# A nanobody against a FeoA-like domain

The surface this nanobody covers is made largely of loops. It runs along a stretch near the target's N-terminus, where polar residues sit beside leucines and prolines, and extends to a middle loop and a segment near the C-terminus. The target is a ferrous iron transporter FeoA-like domain-containing protein from Chloroflexota. Every structure here is predicted, and each verdict on binding is computed from those structures rather than measured.

Target sequence: MKQESTSPSNTLPLSLTPQGETVLIEQIRGGKKMRQRLMDLGLNQGARIRIIKNEMPGPLIIAVKKDGRLALGRGMSQKIMVTLVREDNPSGEK

Starting nanobody: QVQLQESGGGLVQPGGSLRLSCAASGTTRILILMGWYRQAPGKERELVASIRKPTMTYYAESVEGRFTISRDNVKNTLYLQMNSLKPEDTAMYYCRDFMTYSWGQGTQVTVSS

Residues are numbered sequentially along each chain, without an antibody numbering scheme. Mutations are always in the binder.

## CDR3 and the target's Arg86

What happens when S50D and Y101K go in together? The binder's Ser50, in CDR2, only grazes the target's Pro13 and Leu16, while Tyr101, in CDR3, packs against Arg86 and hydrogen bonds to the Leu84 backbone. The design comes out far behind the start in the prediction, with no reliable pose. Lysine may be repelled by Arg86, or aspartate may sit badly beside nonpolar residues.

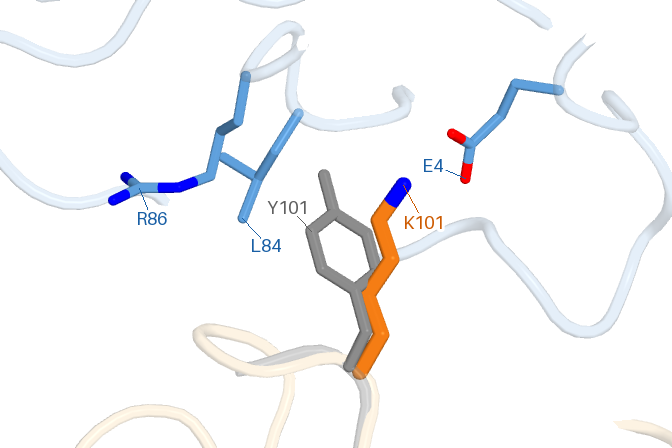
Y101K overlaid on the earlier pose near the target's Leu84 and Arg86, with the old side chain gray, the new one orange and target residues blue. Only one of the repeated predictions is pictured each time, with dashes for its possible hydrogen bonds; the text goes by what most predictions agree on, which may be fewer bonds.

How about Y101R with L33G? Besides Tyr101, this replaces CDR1's Leu33, which lies against the target's Leu12, Leu16 and Pro18. The pair is computed to be very unfavorable, and the binder again has no dependable placement. Glycine removes a hydrophobic side chain and arginine brings positive charge toward Arg86; either could be responsible.

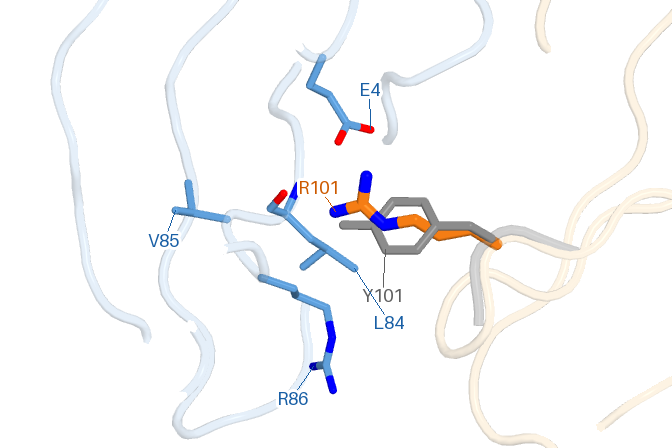
Y101R overlaid on the earlier pose, with the target's Leu84, Val85 and Arg86.

## The target's Ser9 and Asn10

Still working from the start, what do T55R and R96Y do? Thr55 in CDR2 brushes the target's Met56, and Arg96 in CDR3 hardly reaches Ser9 and Asn10. This design is expected to be a stronger binder and becomes the best design so far. Tyr96 packs on Asn10 and hydrogen bonds to it, while Arg55 makes no lasting contact, so the tyrosine is the likelier contributor.

Nearby, the binder's framework Tyr37 moves a backbone hydrogen bond from Ser9 to Asn10 and packs there too. The binder's Arg52 shifts one from Leu16 to Thr17 and leaves Pro18.

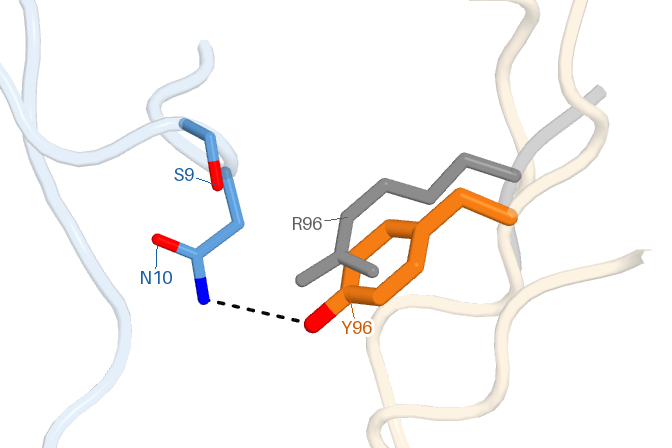
R96Y beside the target's Ser9 and Asn10.

What if Y96R restores the arginine, alongside Y58M? Tyr96 holds Asn10, and CDR2's Tyr58 rests on the target's Pro13. The result scores far below the best design so far, and its pose is uncertain. Since the start docks with Arg96, suspicion also falls on exchanging the flat ring at 58 for a flexible chain.

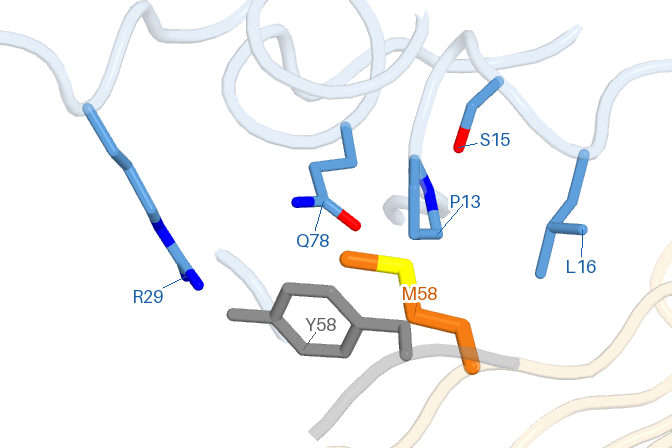
Y58M with the target's Pro13, Leu16 and Arg29.

Can Y96T work with M99V? Here the binder gives up Tyr96 on Asn10 and Met99, which packs on the target's Pro18 and Glu21. The combination is predicted to bind much more weakly, and no convincing complex emerges. Both replacements are shorter and branch close to the backbone, so they may fall short of their partners.

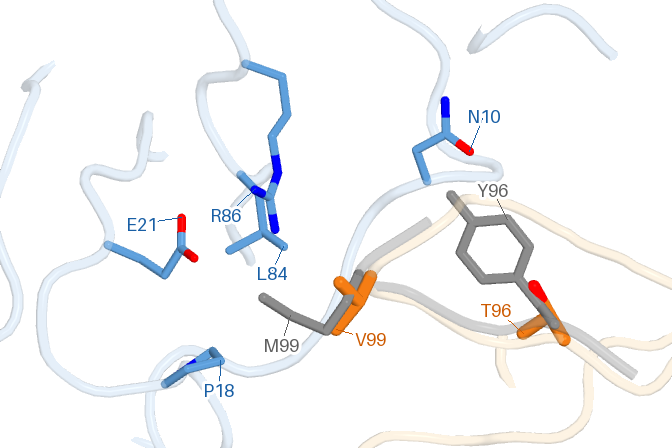
M99V and Y96T with the target's Asn10, Pro18 and Glu21.

What does Y96L do alone, replacing the ring that packs and hydrogen bonds at Asn10? It comes out behind in the prediction. Leucine keeps the packing but cannot make the hydrogen bond. New backbone hydrogen bonds, from the binder's Tyr37, Met99 and Tyr101 to Ser9, Arg86 and Leu84 respectively, do not make up the difference. This suggests that Asn10 favors tyrosine's shape and polar tip over plain hydrophobic bulk.

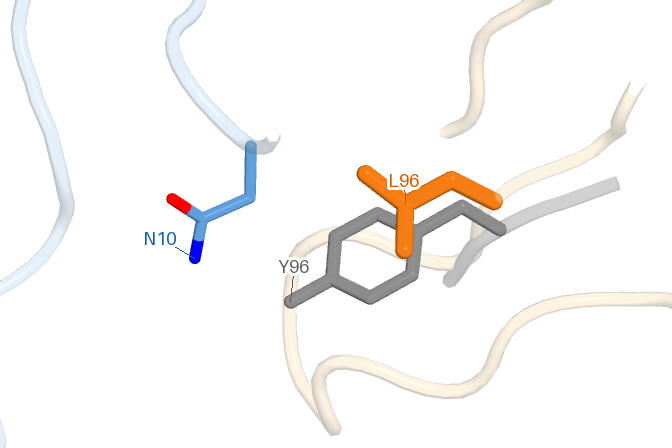
Y96L next to the target's Asn10.

## The leucine and proline patch

How do S50R and F98L fare? Ser50 sits lightly by Pro13 and Leu16, and CDR3's Phe98 packs against the target's Leu12. The design scores far below the best design so far, and the binder docks differently. Arg50 now packs on Pro18 and forms a salt bridge with Glu21, while Leu98 meets Pro18 and Leu84 and makes a backbone hydrogen bond to Arg86. A bulky arginine or the missing ring may have displaced the original fit.

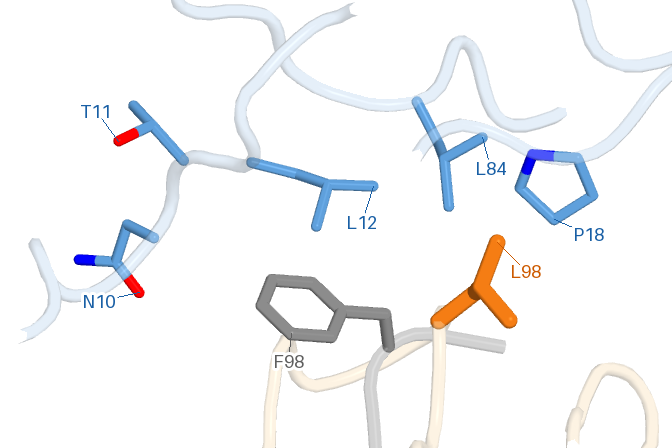
F98L with the target's Leu12, Pro18 and Leu84.

What about I32L with Y101D? CDR1's Ile32 touches Pro18, and Tyr101 lies along Arg86. Predicted binding is about the same, and the mutations are not kept. Leu32 has no stable contact, while Asp101 packs on Arg86 and adds a salt bridge. Opposite charges suit each other, but this exchange brings no net gain, perhaps because the two mutations offset.

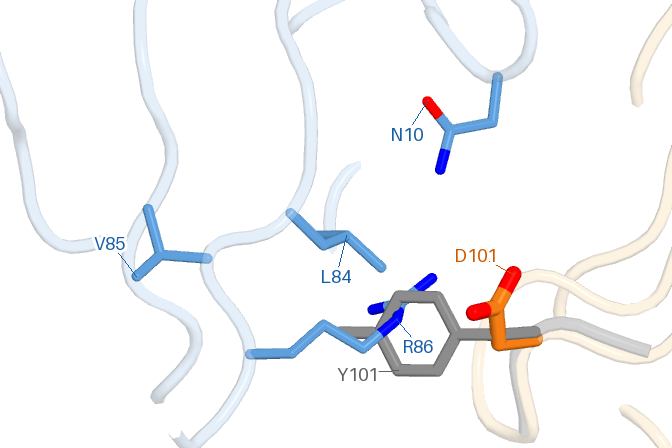
Y101D with the target's Leu84 and Arg86.

Is there room for I32P and T57F? Ile32 again starts on Pro18, and CDR2's Thr57 skims the target's Leu16 and Gln78. The pair is computed to be unfavorable. Pro32 loses steady contact and Phe57 only brushes Leu16, although the binder's Arg52 returns to Pro18. Proline may constrain CDR1 awkwardly, or the new ring may find little to pack against.

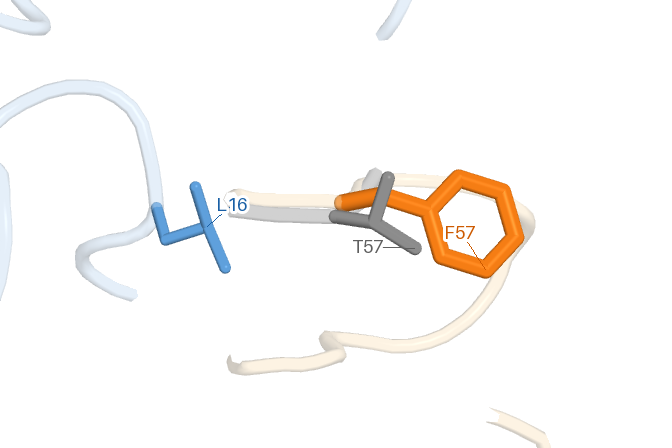
T57F near the target's Leu16.

What does Y58F change, removing just the hydroxyl from the ring on Pro13? The design comes out level in the prediction and is not carried forward. Phe58 packs on both Pro13 and Leu16, and Arg52 picks up Pro18. The hydroxyl therefore looks dispensable in this setting.

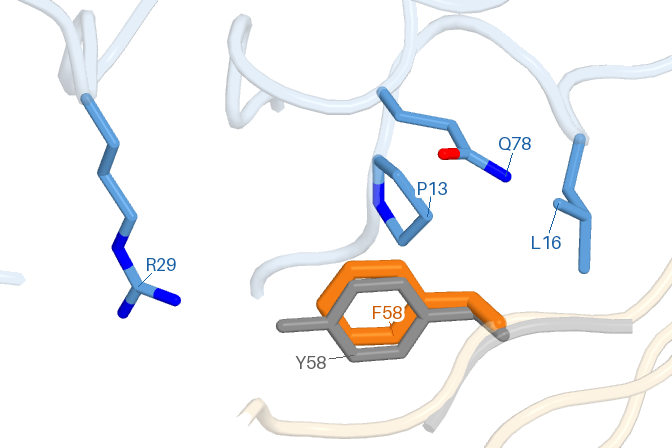
Y58F with the target's Pro13, Leu16 and Arg29.

## Around the target's Asn10, Leu12 and Pro18

What follows from Y96G with F98Y? Tyr96 is the binder's partner for Asn10, and Phe98 covers Leu12. This design is expected to be a weaker binder. Tyr98 reaches both Asn10 and Leu12, but Gly96 holds nothing, and Tyr37 loses its packing and hydrogen bond at Asn10. Emptying position 96 probably loosens the whole contact around that asparagine.

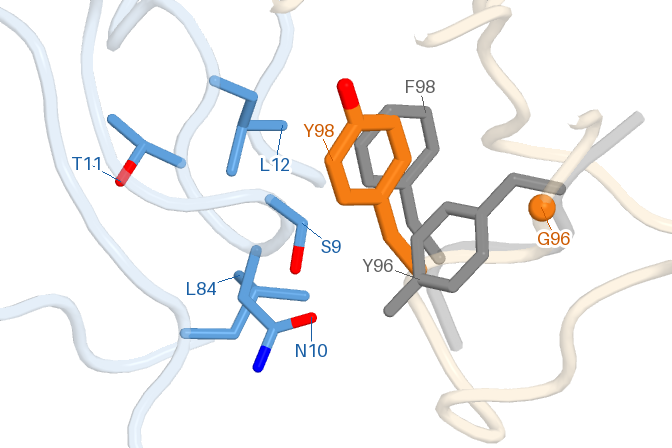
F98Y and Y96G with the target's Ser9, Asn10 and Leu12.

And I32T with T100S? Ile32 packs on Pro18, whereas CDR3's Thr100 has no regular target partner. The design comes out ahead in the prediction and becomes the best design so far, now carrying T55R, R96Y, I32T and T100S. Neither new side chain contacts the target consistently, and Arg52 moves its packing from Leu16 to Pro18. The contacts do not explain the gain, and neither mutation can be singled out.

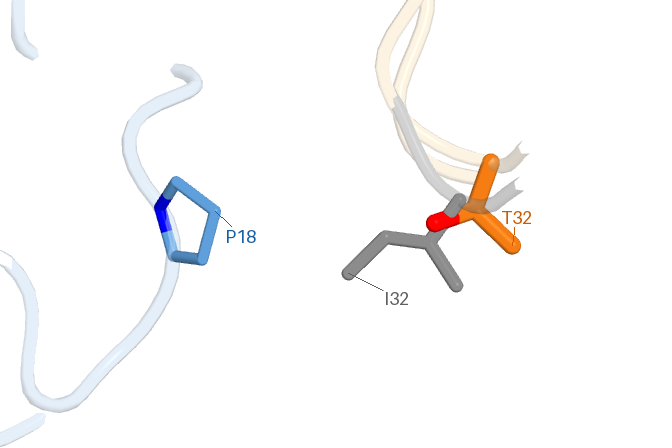
I32T near the target's Pro18.

On that background, what does F98Y do by itself to the ring lying on Leu12? It is computed to be favorable, and it joins the best design so far. Tyr98 packs on Leu12 just as phenylalanine did, with no new hydrogen bond to explain the improvement. The result does suggest that glycine was the costly part of the earlier pairing with Y96G.

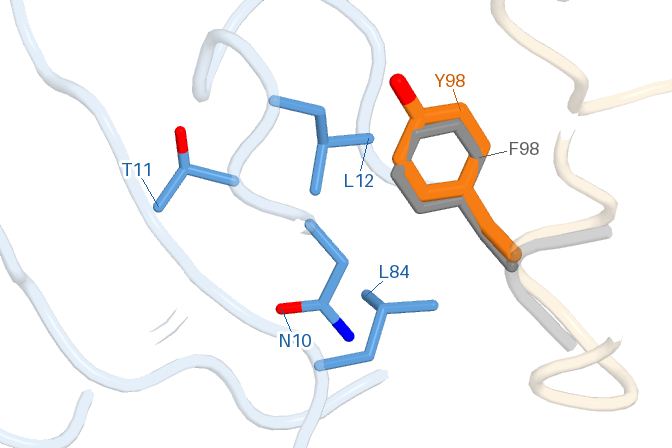
F98Y with the target's Asn10, Thr11 and Leu12.

How does the interface respond to T57V and Y96W? Thr57 is in faint contact with Leu16 and Gln78, and Tyr96 grips Asn10. The design falls far behind in the prediction. Val57 keeps the same faint contacts, but Trp96 has no steady partner, and Tyr98 gains a hydrogen bond to the Thr11 backbone without rescuing the result. Tryptophan may be the wrong shape for Asn10, though valine could share the blame.

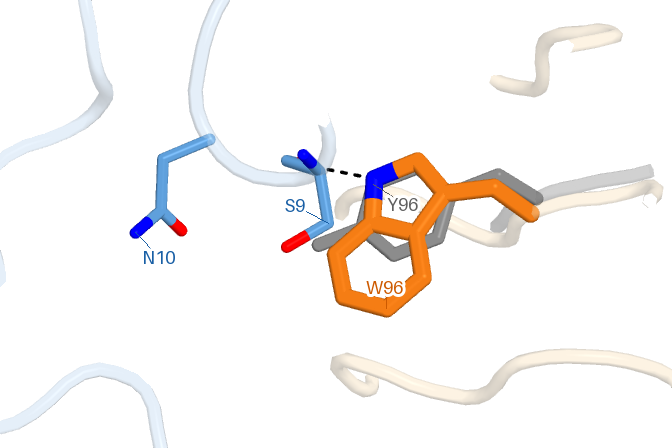
Y96W beside the target's Ser9 and Asn10.

## The target's Glu55, Arg29 and Arg86

What comes of K53D with Y58M? CDR2's Lys53 forms a salt bridge with the target's Glu55, and Tyr58 packs on Pro13 and, in this design, hydrogen bonds to Arg29. The variant is expected to be a much weaker binder. Asp53 loses contact, Met58 keeps only Pro13, and Arg52 regains Leu16. Like charges at Glu55 are a plausible cause, but Y58M now appears in two poorly scoring designs, so both mutations are suspect.

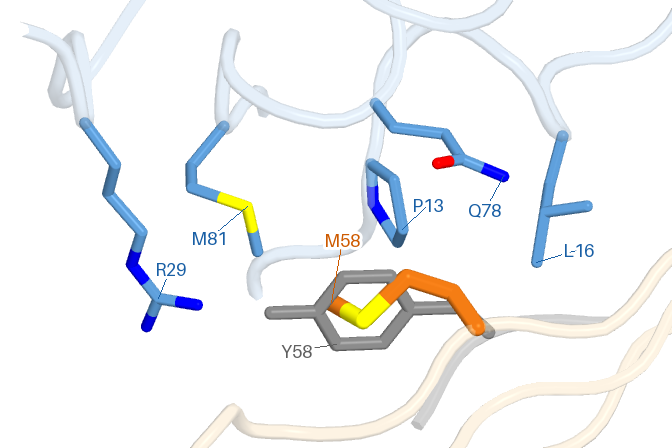
Y58M with the target's Pro13, Leu16 and Arg29.

How do Y98L and Y101W work together? Tyr98 sits on Leu12, and Tyr101 packs on Arg86 and hydrogen bonds to the Leu84 backbone. The design scores far below the best design so far, with no trustworthy pose. Leucine at 98 again accompanies a disrupted complex, hinting that a ring matters there, although the larger tryptophan may also fit poorly.

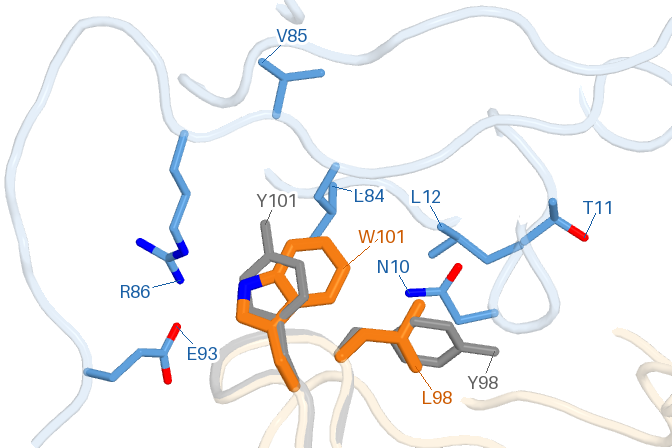
Y101W and Y98L overlaid on the earlier pose, with the target's Leu12, Leu84 and Arg86.

## The whole interface

The best design overall carries I32T, T55R, R96Y, F98Y and T100S. It is predicted to bind far better than the start, and its modelled interface is confident.

Final nanobody: QVQLQESGGGLVQPGGSLRLSCAASGTTRILTLMGWYRQAPGKERELVASIRKPRMTYYAESVEGRFTISRDNVKNTLYLQMNSLKPEDTAMYYCYDYMSYSWGQGTQVTVSS

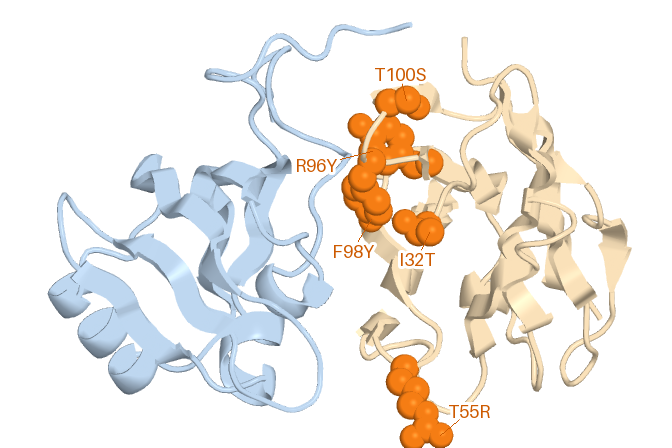
The final complex, with the target pale blue, the binder pale orange and side chains that differ from the start as orange spheres.

The predictions favor aromatic side chains along the target's Ser9 to Pro13 stretch. The clearest preferences are tyrosine at binder position 96, packing and hydrogen bonding at Asn10, and tyrosine at 98, covering Leu12. At 58, either tyrosine or phenylalanine serves against Pro13. Framework Tyr37, Arg45 and Trp103 also pack on this stretch, though they were never varied.

Around that core, the favored design keeps hydrophobic Leu33 on Leu12 and Pro18, and positive Arg52 and Lys53 facing the target's Glu55. Position 101 faces Arg86 with tyrosine, and aspartate appears tolerable. Position 32 need not touch the target.

The computed results argue against replacing Tyr96. More tentatively, since these changes came in pairs, they discourage leucine at 98, methionine at 58, charge at 50, glycine at 33, an acid at 53, and a positive or oversized side chain at 101.